Designing a minibinder against a DUF6884 domain-containing protein

The target is a DUF6884 domain-containing protein, with the sequence: MSTTQREVGLVSCVKSKHDEPTVPKDLYTSTYFAKMRAYAEQEHDDWWILSAKHGLLAPDGPPIAPYDETLSGARKARKREWADRVVDDLDDAGLLAEDVRLVVYAGRDYYEELLPLLSETPVAAVEIPTEGLQIGKTLAWYTDRIDV

The starting binder is: QESIRYRLYLEILERLRERFGDEEEYRKFASLFNRIMMGDEDVDPDDLDGFTEEDLELMAAVFREEDQ

This is the structural model for those sequences.
Amino acid sequence: MSTTQREVGLVSCVKSKHDEPTVPKDLYTSTYFAKMRAYAEQEHDDWWILSAKHGLLAPDGPPIAPYDETLSGARKARKREWADRVVDDLDDAGLLAEDVRLVVYAGRDYYEELLPLLSETPVAAVEIPTEGLQIGKTLAWYTDRIDV
Amino acid sequence: QESIRYRLYLEILERLRERFGDEEEYRKFASLFNRIMMGDEDVDPDDLDGFTEEDLELMAAVFREEDQ
């Protein structure tokens, strides 16, 4: 039995981006993303980006071009195909282990098809701290918890 | 009679009016702020970029006073 768990943050992408190739963590320009990133960096040793176009992205990886792909308003089949890819990417990164706790910072369009799939993996837990919160309450949630 | 929540709401509107001298632009952001307060799920997170960090802190305070 392991007494040590790795907490790994998963932060969804947003639509607003710089207009040139940019390191993934710096590509997304919205205040909303900045708050998700800040909190994930505050709470976790490791965090990754959930990209609608690229699947799982390392935040410090090579620059990527801006893109328009989004899961906002996407059909269930599209969200499911994306979620399957993300699970494969997580597995390839070694993040589907019994000592891993996944903490997801995302809205419903990103987590709704992903969560059922993650629930069938060996991970110790899957948490979605802002699950079900409307955007204003989500902002308050982050603002109240980002202290530095 | 004014509640703390209502005072904070008015403070946000005043800040928007001072920042956006153009009435049309003020109404755009005031409308967006009201949609957020009403829990409109169609609000795009990127629309928040017109608000300053101070605006967002005041909005957080409004939601804390909502007494959920």

Every structure and binding outcome here comes from computation, not from experiment.

Would the binder change F63->D be a gain or a loss for binding? A predicted loss. F63, in the binder's fourth helix, lies against the target's Q134, G136 and K137, and with aspartate there, no reliable complex emerges. A short, charged side chain probably covers this patch poorly and is costly to bury.

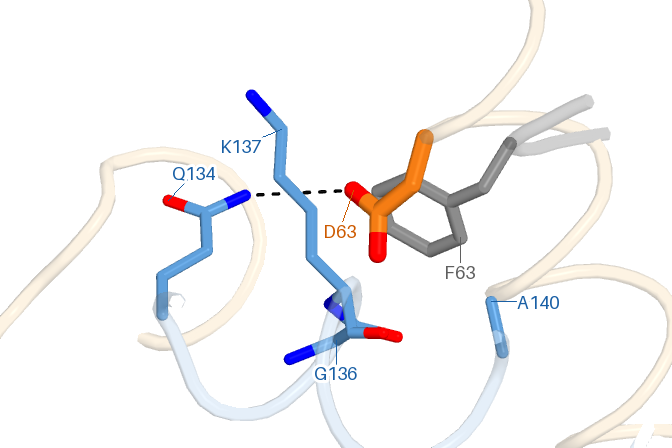
F63->D beside target Q134, G136, K137 and A140, with the old side chain gray, the new one orange and target residues blue. Here and below, any dashes link polar atoms that lie close in one sampled model; the discussion ignores those that don't recur across predictions.

If the D46->H/D49->E/E66->V mutant were built, would it beat the starting design? Probably not; it is predicted to fall far short. Binder D46 hydrogen bonds to the backbone of target K15, while binder D49 rests on target S30 and binder E66 grazes target K137. The mutant's placement is uncertain, so the damage cannot be traced to one change.

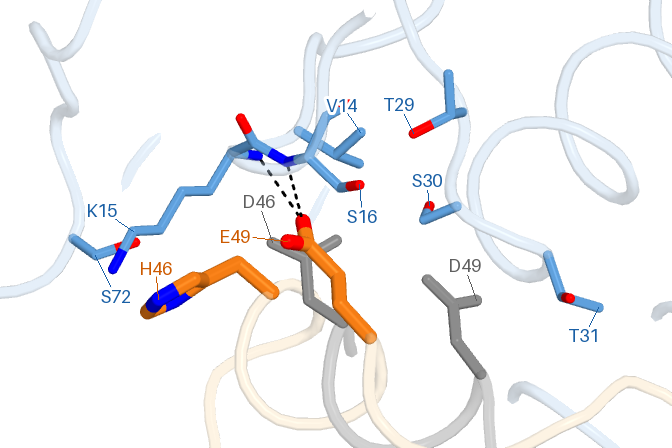
D46->H and D49->E near target K15, S16 and S30.

Is D46->S/L56->F/F63->V worse at binding than the starting design? Yes, it is modelled as worse. Besides altering binder positions 46 and 63, it enlarges a leucine that sits against target T31, K35 and L139. Crowding there is possible, but there is no dependable structure to check.

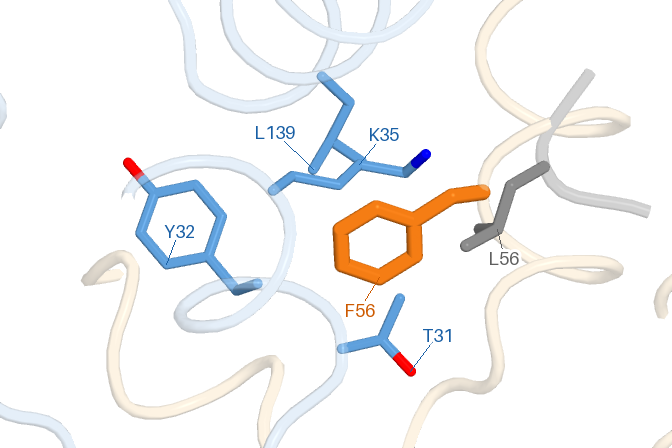
L56->F among target T31, Y32, K35 and L139.

Consider R17->K/D46->E/G50->D. Does it raise, lower or preserve binding? It roughly preserves predicted binding, and the starting design stays. Binder E46 keeps the hydrogen bond to the target's K15 backbone and also reaches its V14, suggesting that either carboxylate can serve here. Binder positions 17 and 50 make no lasting contact, and binder L56 loses touch with target K35.

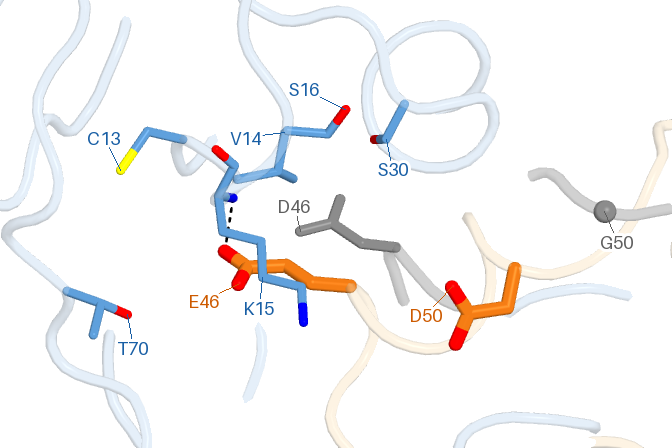
D46->E and G50->D with target V14, K15, S16 and S30.

Would D46->W/E66->Q/Q68->D be a gain or a loss? A computed loss, with no clear bound arrangement. Binder E66 and Q68 have little or no contact to give up, so suspicion falls on the tryptophan, which cannot accept a backbone hydrogen bond as a carboxylate can. That change is not tested alone, however.

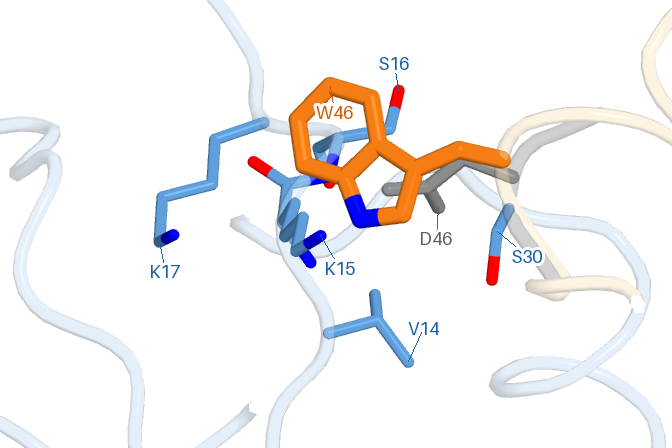
D46->W, overlaid on the starting design's pose, near target V14, K15 and S16.

Assuming the P45->A mutant were built, would it beat the starting design? Most likely yes, by a large predicted margin. P45, in the binder's third helix, touches target Y32 and I135, whereas alanine keeps only Y32. Binder E57 gains a salt bridge to target K35, while binder L48 and L56 lose contact with target L139 and K35, respectively. These contacts do not fully explain the gain; replacing the rigid proline may let the helix settle better. The change is carried forward.

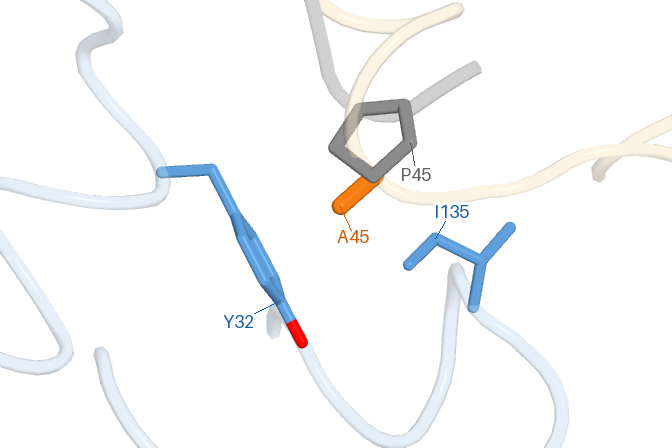
P45->A beside target Y32 and I135.

Is E57->N/F63->V/R64->K worse than the best design so far? No, it is predicted to bind better, and all three changes are kept. Binder N57 hydrogen bonds to target K35 in place of the salt bridge, and binder K64 retains the salt bridge to target D144. Binder V63 stays on target G136 and K137, trading Q134 for A140, and binder I36 loses its backbone hydrogen bond to target Q134. A compact nonpolar group may suit this stretch of target helix, but V63 also appeared in an earlier losing mutant and cannot take the credit alone.

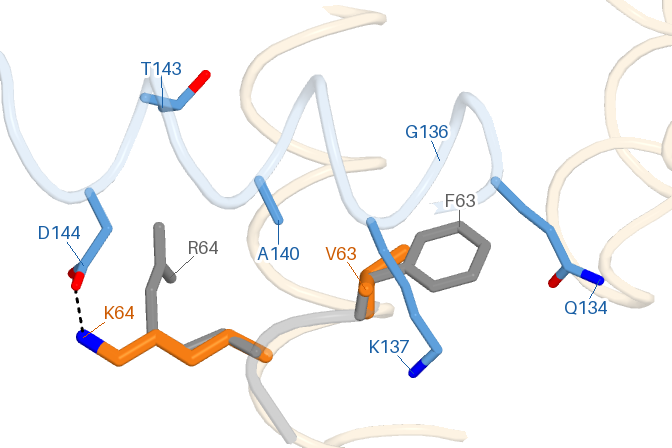
F63->V and R64->K with target G136, K137, A140 and D144.

Consider G39->Q/A45->F/N57->Y. Does it raise, lower or preserve binding? It sharply lowers predicted binding and leaves the docking unresolved. Binder G39, A45 and N57 meet target Q134 (faintly), Y32 and K35, respectively. Every replacement is bulkier, so crowding is a plausible cause.

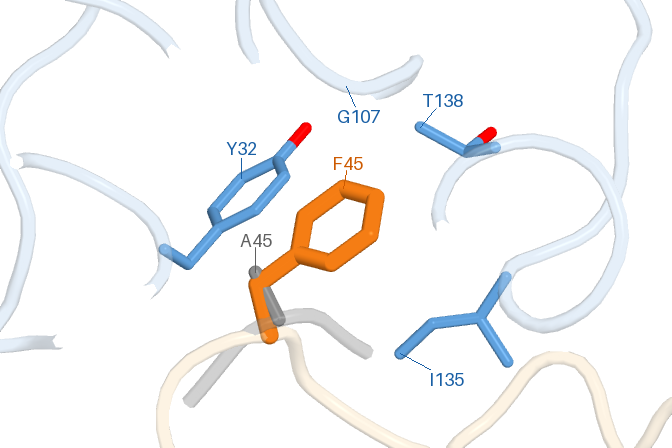
A45->F near target Y32, G107, I135 and T138.

Would G21->S be a gain or a loss? Neither, by prediction, and it is not adopted. This binder loop position has no lasting contact with the target as either glycine or serine, which fits the lack of effect.

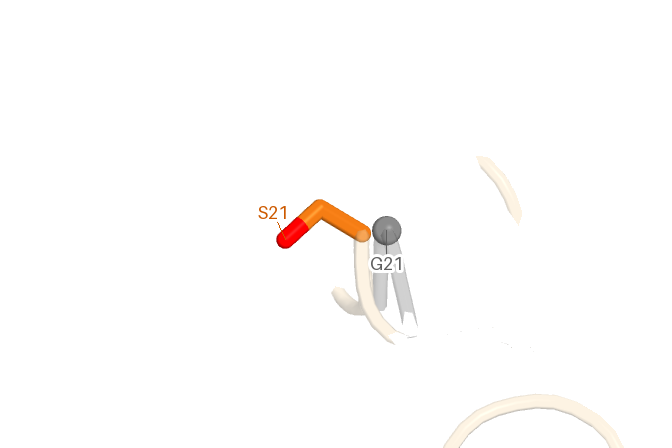
G21->S, with no target residue close enough to draw.

If T52->N/D55->I/M59->I were built, would it beat the best design so far? Most likely yes; modelled binding is far better, and these changes are carried forward. Binder M59 only brushes target L139, whereas I59 packs against it, a natural pairing of branched hydrophobic side chains. Binder positions 52 and 55 stay off the target, and binder I36 loses contact with target I135. The new packing is the likeliest explanation, though the other changes could act through the binder's own fold.

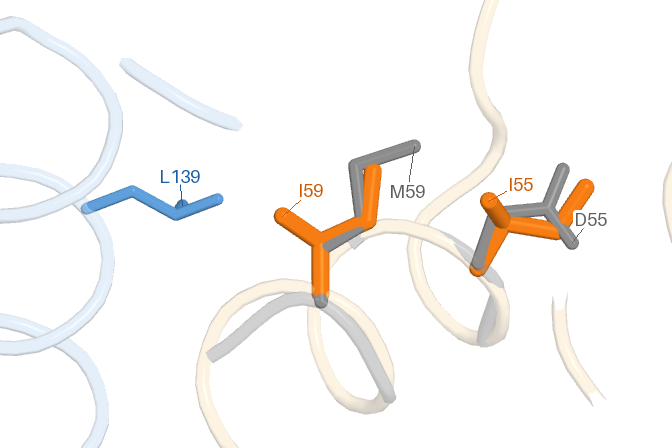
M59->I and D55->I with target L139.

Is G39->A/A60->G/K64->W worse than the best design so far? Yes, it is computed to be far worse. Binder A60 nestles against target L139, A140 and T143, which glycine hardly reaches. Binder W64 still touches target D144 but cannot form lysine's salt bridge. Both losses probably matter, and glycine may also loosen the helix. Binder position 39 remains marginal, and renewed contact between binder L48 and target L139 does not compensate.

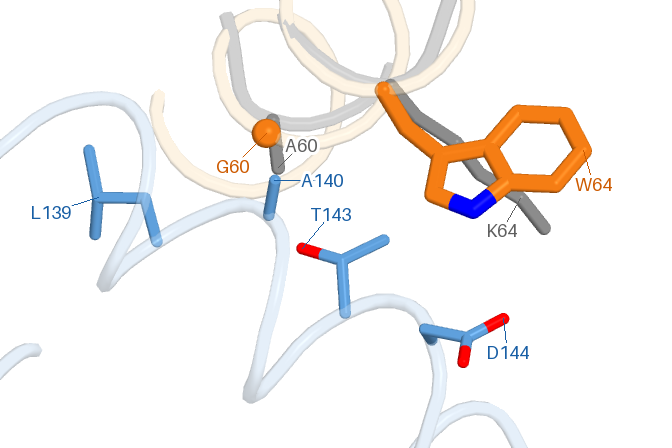
A60->G and K64->W beside target L139, A140, T143 and D144.

Consider A45->K/L48->N/L56->F. Does it raise, lower or preserve binding? It is expected to lower it greatly. Binder L48 covers target Y32 and I135, which the polar N48 only skims. Binder K45 stays against target Y32, binder F56 adds target Y32 and K35 to its contacts, and binder D49 picks up target S16 and S30, while binder E53 leaves target T31. Lost hydrophobic cover and a charge in a nonpolar spot may outweigh the additions.

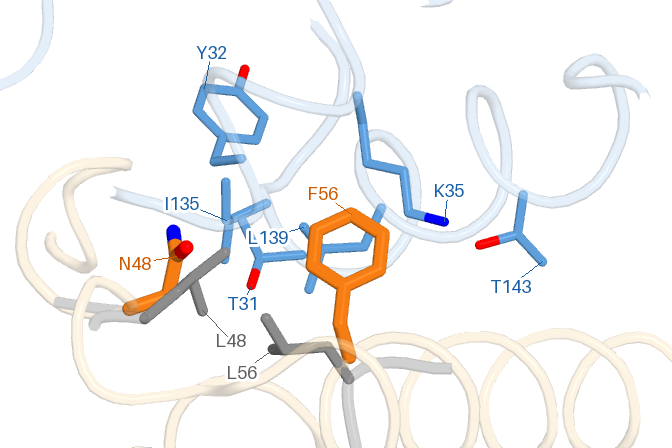
L56->F and L48->N among target T31, Y32, K35, I135 and L139.

Would G39->L/V43->A/I59->G be a gain or a loss? A large predicted loss, with no trustworthy model of the complex. Binder V43 and I59 lie on target I135 and L139, respectively, so trimming them probably removes useful hydrophobic packing. Replacing the loop glycine could add strain.

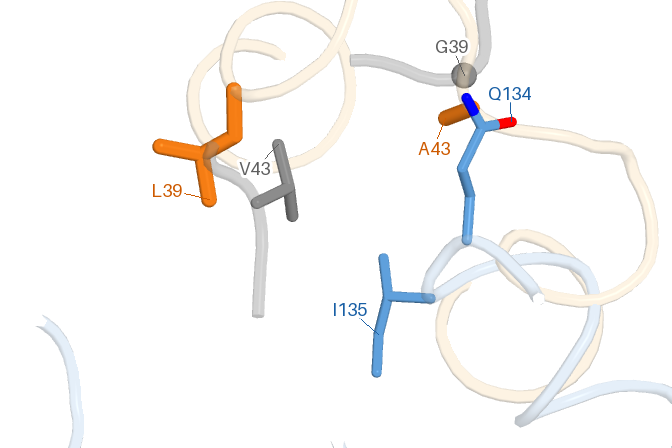
V43->A and G39->L, overlaid on the earlier design's pose, near target Q134 and I135.

Assuming A45->M/D46->Q/K64->N were built, would it beat the best design so far? Probably not; its computed binding is much weaker. Binder N64 offers target D144 a hydrogen bond instead of a salt bridge. Binder Q46 keeps the bond to the target's K15 backbone but loses aspartate's bond to target S72. Binder M45 stays on target Y32 as binder L48 comes off it, and binder I36 regains target I135. Weaker charge pairing and crowding near the tyrosine may both contribute.

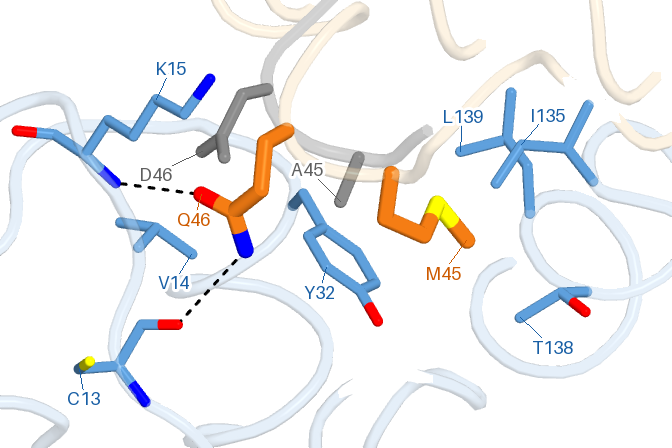
D46->Q and A45->M with target V14, K15, Y32 and I135.

Is A45->I/D46->E/L56->A worse than the best design so far? Yes, far worse in the prediction. Binder A56 keeps target L139 but loses T31, which instead hydrogen bonds to the backbone of binder F51. Binder E46 holds target K15 but drops the bond to S72, and binder I45 reaches target I135 as well as Y32. Proline also reached I135 and fared worse than alanine, so extra contact from position 45 need not help.

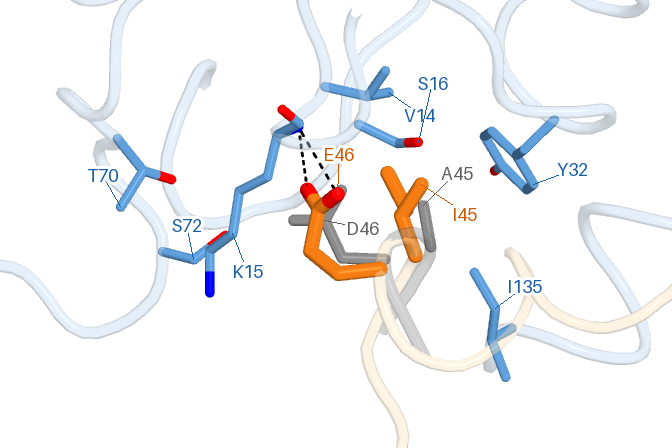
D46->E and A45->I near target K15, Y32, S72 and I135.

Consider D44->K/A60->F/K64->L. Does it raise, lower or preserve binding? It lowers modelled binding steeply, and no convincing complex results. Binder D44, which hydrogen bonds to target S72, has its charge reversed, and binder L64 cannot form a salt bridge with target D144. Phenylalanine is also probably too large for the space that binder A60 fills against target L139, A140 and T143.

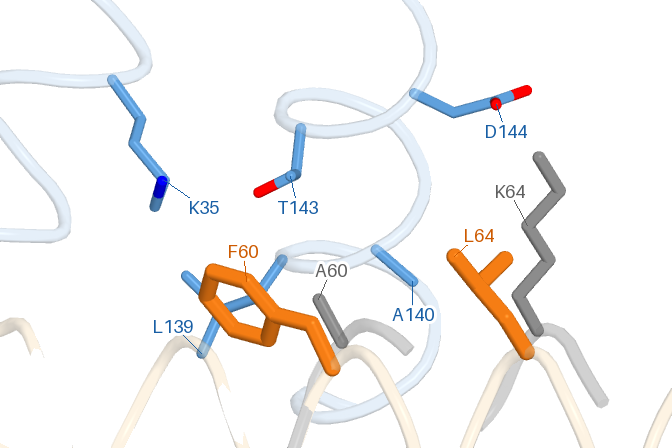
A60->F and K64->L beside target L139, A140, T143 and D144.

Would D46->E/E53->A/D67->N be a gain or a loss? A large computed loss. Binder N67 gives up the salt bridge to target K137, and binder E46 exchanges hydrogen bonds to target K15 and S72 for one to T70. Binder A53 stays on target T31 and adds a backbone hydrogen bond, and binder D49 gains a bond to target S16. Since E46 was tolerated earlier, the lost salt bridge is a reasonable suspect, although that earlier glutamate kept its backbone bond.

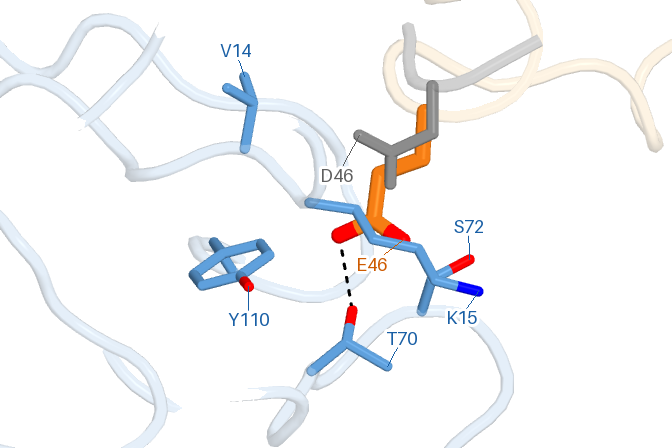
D46->E near target V14, K15, T70 and S72.

The best design overall carries P45->A/T52->N/D55->I/E57->N/M59->I/F63->V/R64->K and is predicted to bind far better than the start, with a confidently modelled interface. Its sequence is: QESIRYRLYLEILERLRERFGDEEEYRKFASLFNRIMMGDEDVDADDLDGFNEEILNLIAAVVKEEDQ

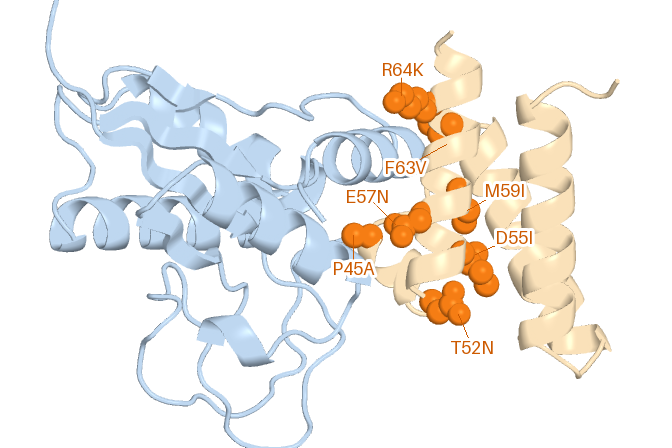
The whole final complex, with the target pale blue, the binder pale orange and side chains that differ from the start as orange spheres.

The predictions favor a binder whose third and fourth helices present closely fitted nonpolar side chains. Binder V43, L48, L56 and I59 cover target T31, Y32, I135 and L139, while the compact A60 and V63 of the binder follow the target helix from G136 to T143. Alanine at binder position 45 has the clearest support, as the only improvement made in isolation; the other preferences are largely inferred from combined changes.

Around that core, the models favor matched polar partners: binder D44 and D46 at target S72, binder D46 also at the target's K15 backbone, binder N57 at target K35, a positive charge at binder position 64 for target D144, and a negative one at binder position 67 for target K137. They disfavor mutants that put bulk at binder positions 45 or 60, put glycine at 59 or 60, resize the binder's L56, make its positions 48 or 63 polar, or break the salt bridges.